# A Minibinder Against a Cucurbit Bet v I/Major Latex Protein

The binder covers a largely nonpolar surface formed by helices, neighboring loops and a short stretch of strand. This surface belongs to a Bet v I/Major latex protein domain-containing protein from the Cucurbitaceae, and the 93-residue minibinder meets it with its second and third helices.

Target sequence: MAQIAKISEQLQLKSSAHKFYDFFTNKMDSLIQMFPHIFTSYKILEGNGFAHASVIHIKYNIGGPAEMKERLAFDDANKSIAFEVFEGDLLRDFEVFKMKMQVNNEKGSNGSLVNWSIEFVKANEDVAAPHQYLTIAAQTSKTLDDYLCNN

Starting binder sequence: SPKTNAEHREELDELRESLSELKEKIDSGETPPEDLHDEAAELFDEMDSFRKDFERDSKGDKESRKIKREFPQLSFNFVLAAIIIFFPLLAAQ

The predicted pose of the binder on its target:
């Protein structure tokens, strides 16, 4: 039985957890569409939009054309989102690939703390851990936080 | 005729320099957003053209394998810059 590994990264945000989380429930399609050279298309295969229990097919180009299918799990009460990749080019390198976002308010502050994590199983020992995807998530979070604070 | 490994290496290095220059323009804040959008789109097209040419010409030797490992890194670094350049378009919605 292959052992699941996990990496994570946390960031401090100026915006509230509610405001940050609501972007993903309301504007996820906008986020994907803002990079049309990178995300060339997407399709909702199951569910009603970018929502809990939806299945999304994404075509993208980061270093070459690729695609993936993922299941979304939104937990509004805990302000968490899981993105489980179950098909696509990532699975040549990872037998399991699941990214999670969790955002919580900070005590005594108007800000919040976001945690991004990836649970994965490498397809072979030569595969590097997927730190680059956490770096992308972190930059997206910083840029989104700046946008939310000025609007 | 196919490009050599040396030619592909030189083109990859030029793409890296172009990305570094784009990042400097982002950091300075002096370049109009529409010009940053155009420059990012051009750089993406150049990177994609490089990938196609390299995949066509690559022979799988040691230098080709090194270039093949380095190009995804450049692609991820481009995505980081693109997030900064294109995110303000959300403000128009």
């Amino acid at each position: 039985m292959a052992q699941i590994a996990k990496i994570s990264e946390q960031l401090q945000l100026k915006s509230s957890a509610h405001k940050f989380y609501d972007f993903f429930t309301n504007k996820m399609d906008s986020l994907i569409q803002m990079f049309p050279h990178i995300f060339t298309s997407y399709k909702i295969l199951e569910g009603n939009g970018f929502a809990h229990a939806s299945v999304i097919h994404i075509k993208y180009n980061i270093g070459g054309p690729a695609e993936m299918k993922e299941r979304l799990a939104f937990d509004d009460a805990n302000k968490s989102i899981a993105f489980e990749v179950f098909e696509g080019d990532l699975l040549r390198d990872f037998e399991v690939f699941k990214m999670k976002m969790q955002v919580n308010n900070e005590k005594g502050s108007n800000g919040s703390l976001v945690n991004w994590s990836i649970e994965f199983v490498k397809a072979n020992e030569d595969v590097a851990a997927p730190h680059q995807y956490l770096t992308i998530a972190a930059q997206t979070s910083k840029t989104l936080d700046d946008y939310l604070c000025n609007n | 005729s196919p490009k050599t490994n040396a030619e592909h290496r030189e083109e990859l290095d030029e793409l890296r320099e172009s990305l570094s220059e784009l990042k400097e323009k982002i950091d300075s804040g002096e370049t109009p957003p529409e010009d940053l959008h155009d420059e990012a789109a051009e750089l993406f097209d150049e990177m994609d053209s490089f990938r196609k040419d390299f995949e066509r010409d690559s022979k799988g030797d040691k230098e080709s394998r090194k270039i093949k490992r380095e190009f995804p890194q450049l692609s991820f670094n481009f995505v980081l810059a693109a997030i900064i350049i294109f995110f303000p378009l959300l403000a128009a919605q």

All structures and outcomes here are computed rather than measured, so each verdict on binding is a prediction drawn from a modeled interface. Every variant is made from, and compared with, the current lead, which is the best design so far.

## Helix 3 and its flank in helix 2

Binder Phe76, in helix 3, rests against target Ile62, Gln132, Tyr133 and Ile136. What happens to binding in the F76G variant?

It likely drops sharply, and the binder can no longer be placed reliably on the target. Glycine removes a ring that bridges a target loop and helix, and its flexibility may also loosen helix 3.

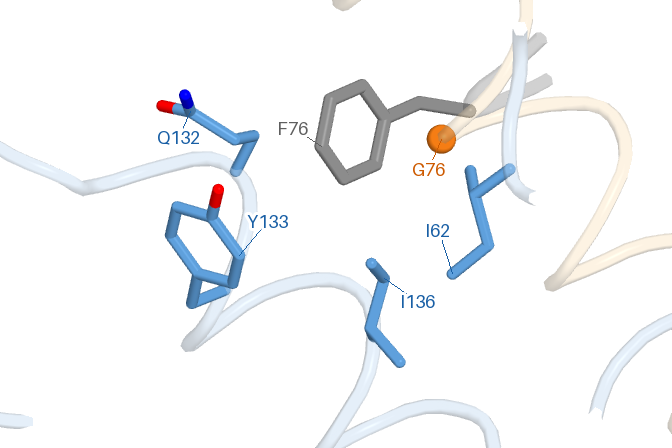
F76G is shown with the old side chain in gray, the new residue in orange and target Ile62, Gln132, Tyr133 and Ile136 in blue. In every panel, a dashed line is a polar contact in that particular model; only those that persist from model to model count as bonds in the text.

In binder helix 2, Asp45 grazes target His37 and Asp48 hydrogen-bonds to target Asn61, while Ile84 in helix 3 lies against target Gln139. In what direction, if any, would D45T, D48H and I84D together move binding?

Steeply downward, according to the prediction. Thr45 has no stable contact, but His48 keeps the bond to Asn61, and Asp84 bonds to target Gln139 and Thr143. Binder Ser75 loses its bond to the backbone of target Gly63 as binder Arg51 gains one. A charge beside the nonpolar patch may cost more than its hydrogen bonds repay, though no single edit can be blamed.

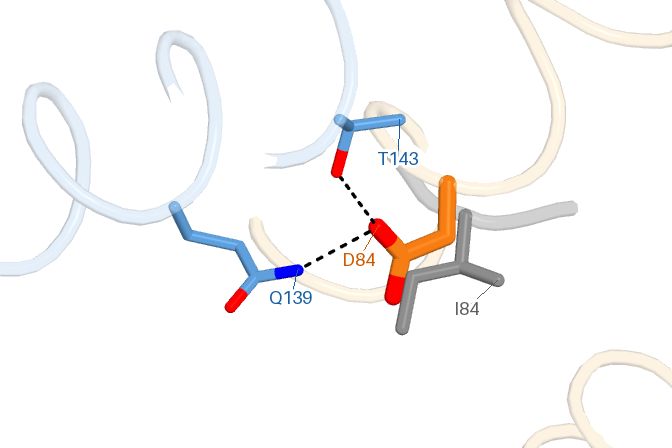
I84D is shown with target Gln139 and Thr143.

Binder Ala82, in helix 3, only brushes target Phe35 and Ile38. Does A82I render the binder less effective at binding?

Yes, it is predicted to be less effective. Ile82 makes fuller contact with both loop residues, so the contacts do not explain the loss. The branched side chain may fit awkwardly here.

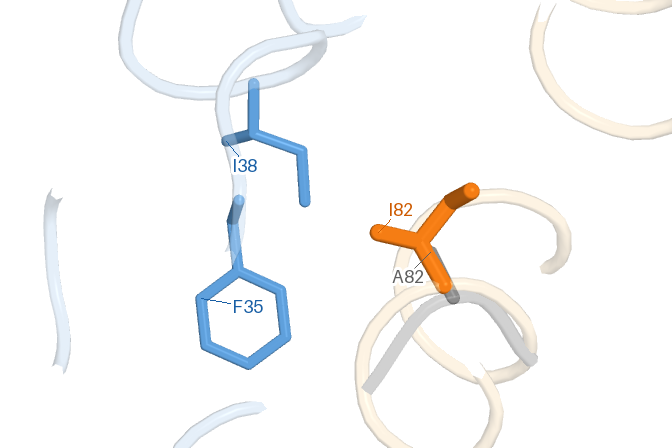
A82I is shown with target Phe35 and Ile38.

Binder Phe44 in helix 2 sits against target His37 and Asn61, Phe71 in helix 3 covers target Gly63, and terminal Gln93 skims target Lys27. Would a variant with F44T, F71H and Q93N be preferred over the current lead for engaging the target?

No, the current lead is predicted to bind far better. The variant has no dependable bound arrangement. Losing two phenyl rings from the interface is a plausible cause, but the three edits cannot be separated.

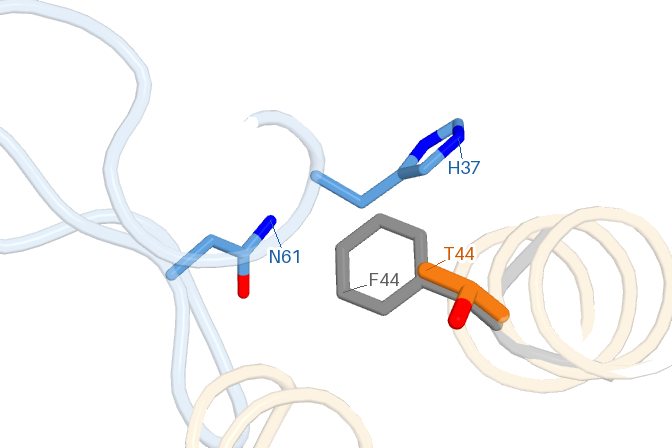
F44T is shown with target His37 and Asn61, with the variant laid onto the earlier design's pose.

## Around target Asn61, Ile62 and Gly63

In binder helix 3, Phe71 touches target Gly63, Ser75 touches target Ile62 and hydrogen-bonds to the Gly63 backbone, and Ile84 meets target Gln139. Would you expect F71Y, S75A and I84V to help this binder engage the target?

Yes, together they are expected to help. Tyr71, Ala75 and Val84 keep the same packing partners, and the serine's hydrogen bond is gone. The contacts offer no clear explanation, although alanine's preference for helices may contribute. All three edits are carried forward in the current lead.

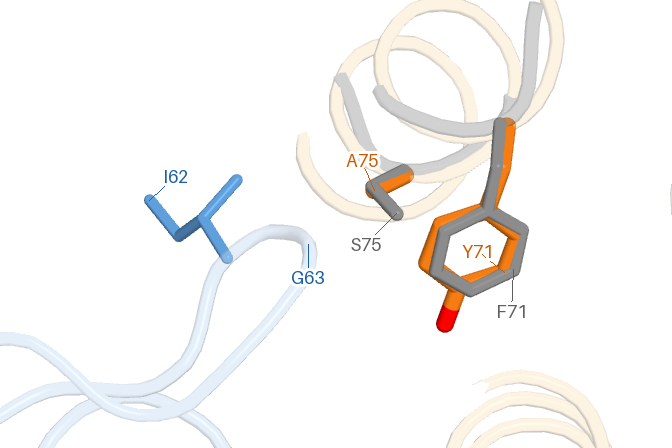
S75A and F71Y are shown with target Ile62 and Gly63.

Binder Asp48 reaches from helix 2 to hydrogen-bond with Asn61 on a target strand. Does D48A leave binding unchanged?

No, predicted binding falls a long way. Ala48 has no lasting contact with the target, and a new bond from binder Arg51 to the backbone of target Gly63 does not compensate. The polar link to Asn61 probably helps hold helix 2 in place.

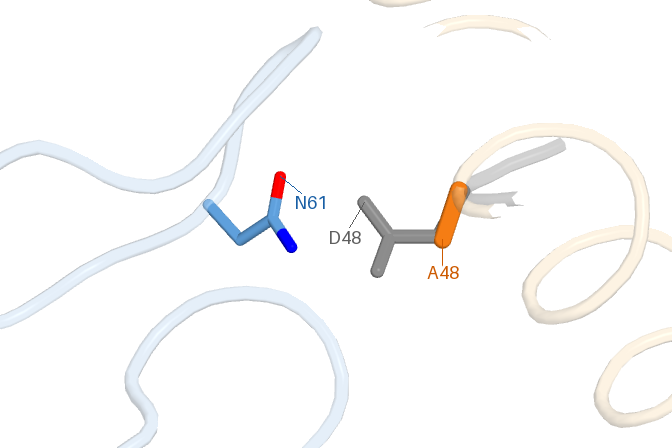
D48A is shown with target Asn61.

## Along the target helix bearing Ile136 and Gln139

In the current lead, Phe44 contacts target Phe35, His37 and Asn61. In helix 3, Leu80 lies along target Thr135, Ile136 and Gln139, and Phe86 meets target Met34 and Phe35. What happens to binding with F44K, L80V and F86Y?

It likely goes far down. Lys44 only grazes target His37, Val80 keeps just Gln139, and Tyr86 keeps just Phe35. Binder Leu90 also leaves target Ser30 and Leu31. Nonpolar packing thins at all three edited sites, so any of them could contribute.

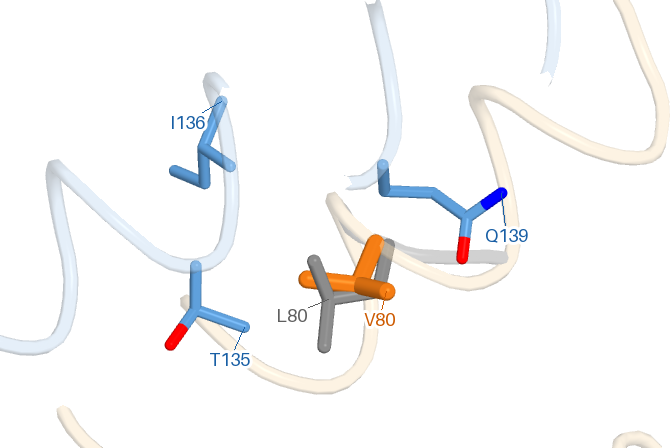
L80V is shown with target Thr135, Ile136 and Gln139.

The ring of binder Phe76 still spans target Ile62, Gln132, Tyr133 and Ile136. In what direction, if any, would F76T move binding?

Downward, in the model. Thr76 hydrogen-bonds to Gln132 but gives up the ring's packing. Together with the glycine result, this suggests that the site rewards a broad nonpolar side chain.

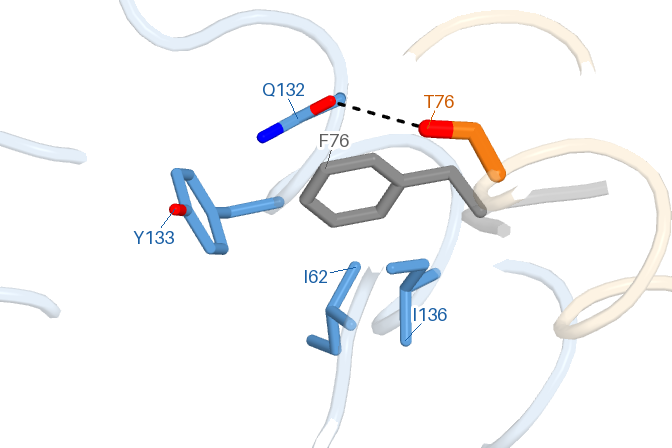
F76T is shown with target Ile62, Gln132, Tyr133 and Ile136.

In binder helix 2, Ala41 lightly touches target Phe35 and His37, and Asp45 brushes the same histidine. Binder Leu80 covers target Thr135, Ile136 and Gln139. Do A41Q, D45H and L80H render the binder less effective?

Yes, its computed binding is much weaker. Gln41 settles against target His37, His45 finds no stable partner, and His80 keeps Ile136 and Gln139 but loses Thr135. A polar ring may suit Ile136 less well than leucine does, although that edit is not tested alone.

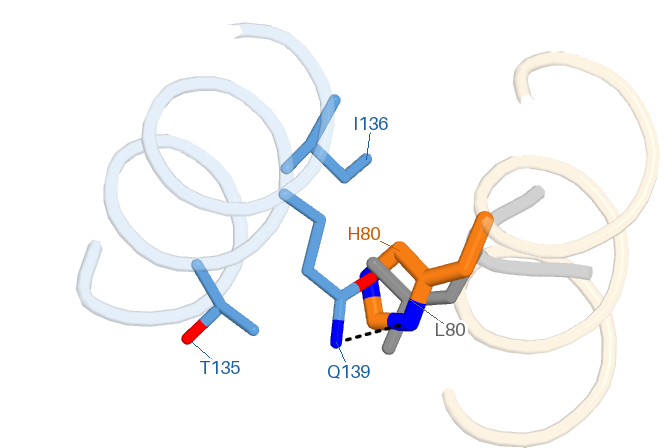
L80H is shown with target Thr135, Ile136 and Gln139.

Binder Ile83, in helix 3, sits among target Met34, Gln139 and Thr143. Would the I83N variant be preferred over the current lead?

No, the current lead is expected to bind much better. Asn83 touches target Phe35 and Gln139 and hydrogen-bonds to target Thr140, while the backbone of binder Ala91 loses a bond to target Tyr147. Burying an amide strips away its water, a cost that one new hydrogen bond probably cannot cover.

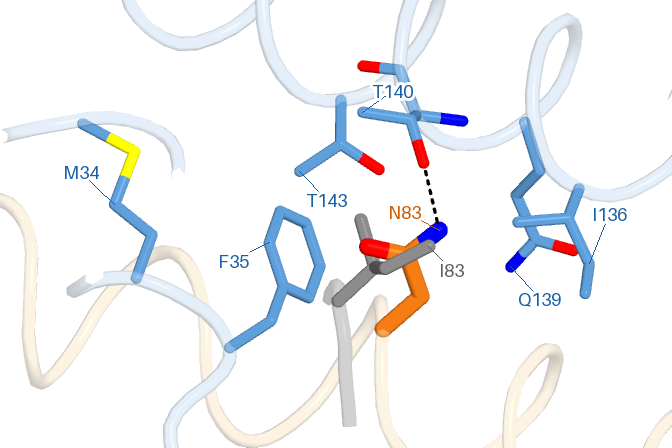
I83N is shown with target Met34, Phe35, Ile136, Gln139, Thr140 and Thr143.

## Against the target loops

Binder Ala75 sets its methyl group against target Ile62. Would you expect A75Q to help the binder engage the target?

No, it is predicted to hinder engagement greatly. Gln75 reaches target Ile62 and Gly63, but binder Tyr71 loses Gly63, and binder Phe76 loses target Ile62 and Tyr133. The longer side chain seems to displace its neighbors in a space that accommodates serine or alanine.

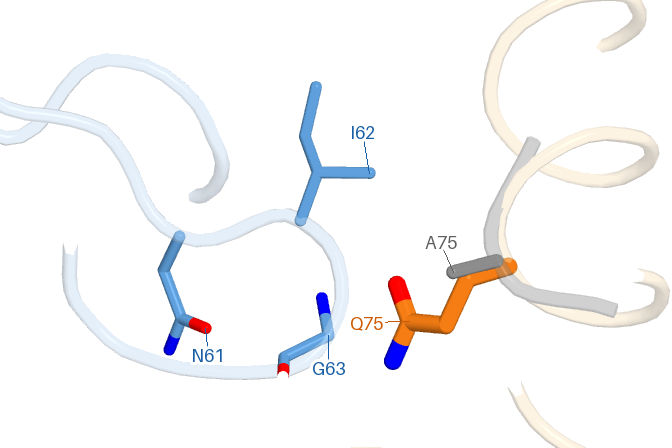
A75Q is shown with target Asn61, Ile62 and Gly63.

Binder Phe78, in helix 3, leans on target Phe35. Does F78L leave binding unchanged?

Yes, predicted binding is about the same, and the edit is not kept. Leu78 makes no consistent contact, but the binder's own His37 picks up Phe35 and bonds to the backbone of target Met34. Binder Phe44 and Phe76 also shift their contacts, so gains and losses may cancel.

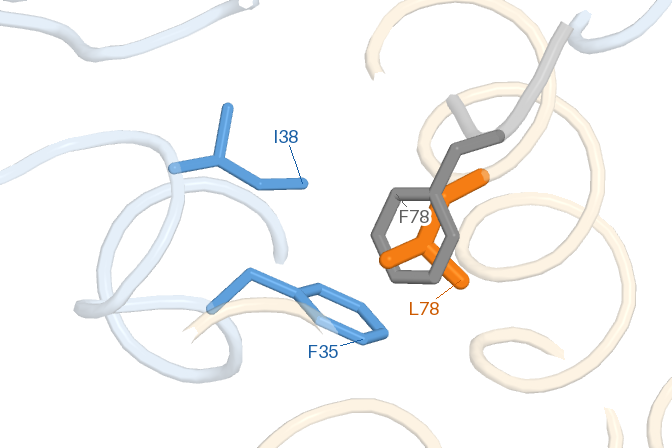
F78L is shown with target Phe35 and Ile38.

## The pocket between the target helices

Binder Phe87, late in helix 3, nestles among target Phe23, Leu31, Met34, Thr143, Leu144 and Tyr147. What happens to binding in the F87Y variant?

It likely goes down. Tyr87 keeps Leu31, Thr143 and Leu144 and adds target Thr140, but loses Phe23, Met34 and Tyr147. The hydroxyl probably fits this mostly oily pocket poorly and shifts the ring.

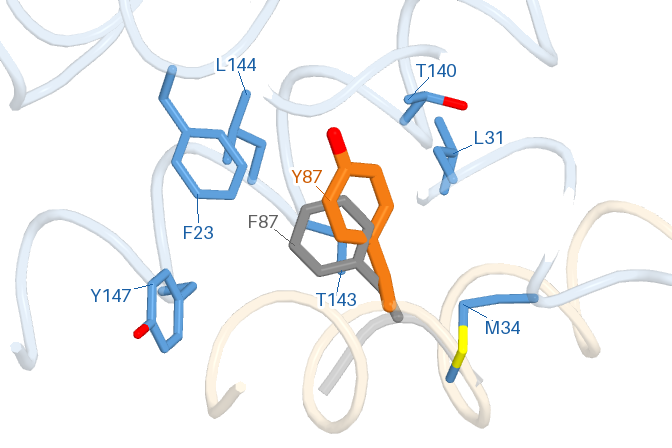
F87Y is shown with target Phe23, Leu31, Met34, Thr140, Thr143, Leu144 and Tyr147.

Binder Phe87 fills that pocket, Ile83 adjoins it at target Met34, Gln139 and Thr143, and Phe76 links target Ile62 to the helix bearing Ile136. In what direction, if any, would F76S, I83V and F87W move binding?

Far downward, by prediction, with no trustworthy placement from which to read contacts. Losing the ring at position 76 fits the earlier setbacks, but a shorter valine or an oversized tryptophan could also contribute.

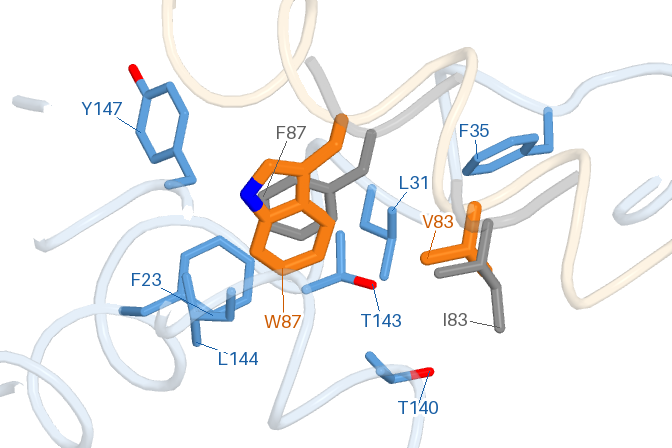
F87W and I83V are shown with target Phe23, Leu31, Phe35, Thr140, Thr143, Leu144 and Tyr147.

## The backbone of helix 3

Binder Pro72, in helix 3, has no regular contact with the target. Does P72Q render the binder less effective?

No, it is predicted to be more effective, and P72Q joins the current lead. Gln72 only skims target Gly63, which hardly explains the gain. Proline lacks the amide hydrogen used in helical hydrogen bonds, so replacing it may steady the helix that carries Ala75 and Phe76.

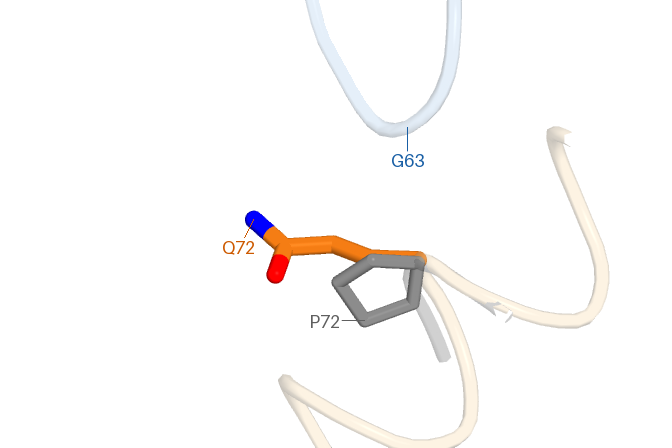
P72Q is shown with target Gly63.

Binder Pro88 follows Phe87 in helix 3 and makes no sustained target contact. Would the P88L variant be preferred over the current lead?

Yes, it is predicted to bind better, and the edit is kept. Leu88 also stays clear of the target, so the effect is probably indirect, perhaps through a more regular helix. Binder His37 gains contacts with target Met34 and Phe35, and binder Phe44 reaches target Ile38, while binder Val79 and Leu80 give up some packing.

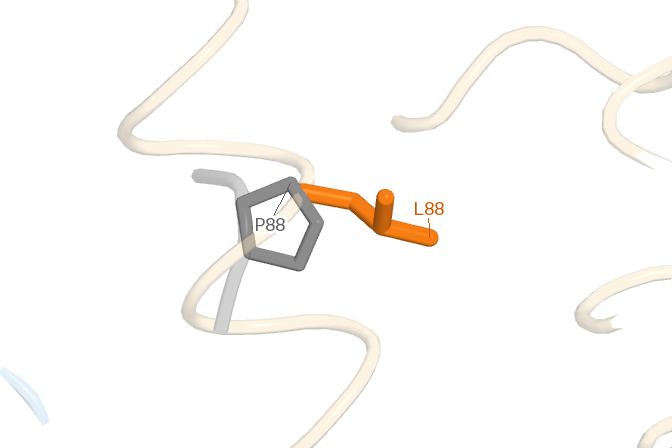
P88L is shown, with no target residue close enough to be drawn.

## What this target wants from a binder

The best design overall carries F71Y, P72Q, S75A, I84V and P88L. It is predicted to bind far better than the starting design, and its interface is modeled with confidence.

Final binder sequence: SPKTNAEHREELDELRESLSELKEKIDSGETPPEDLHDEAAELFDEMDSFRKDFERDSKGDKESRKIKREYQQLAFNFVLAAIVIFFLLLAAQ

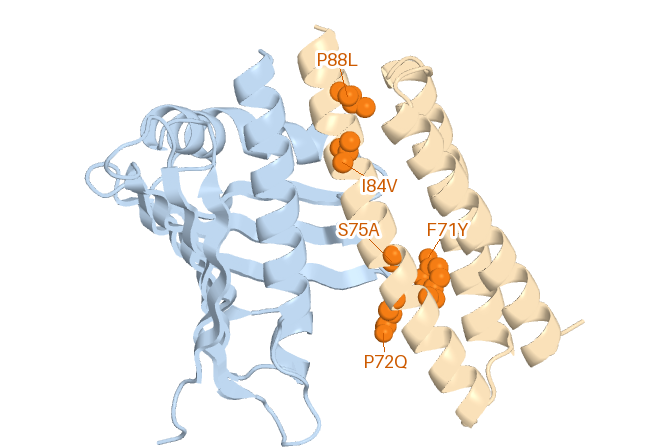
The whole final complex is shown with the target in pale blue, the binder in pale orange and the side chains that differ from the start as orange spheres.

The predictions favor a long nonpolar face on binder helix 3. Single edits support phenylalanine at 76 against target Tyr133 and Ile136, isoleucine at 83 near target Thr140, and phenylalanine at 87 in the pocket lined by target Phe23, Leu144 and Tyr147. They also support a hydrogen bond from binder Asp48 to target Asn61. Large nonpolar side chains at binder positions 44, 80 and 86 appear useful too, though that evidence comes only from combined edits.

The predictions also favor small residues at binder positions 75 and 82 and replacement of the prolines at 72 and 88, while position 78 accepts either phenylalanine or leucine. They argue against shrinking Phe76, adding bulk at 75 or 82, and putting polar groups at 83 or 87. On this surface, a new hydrogen bond is not expected to make up for lost nonpolar packing.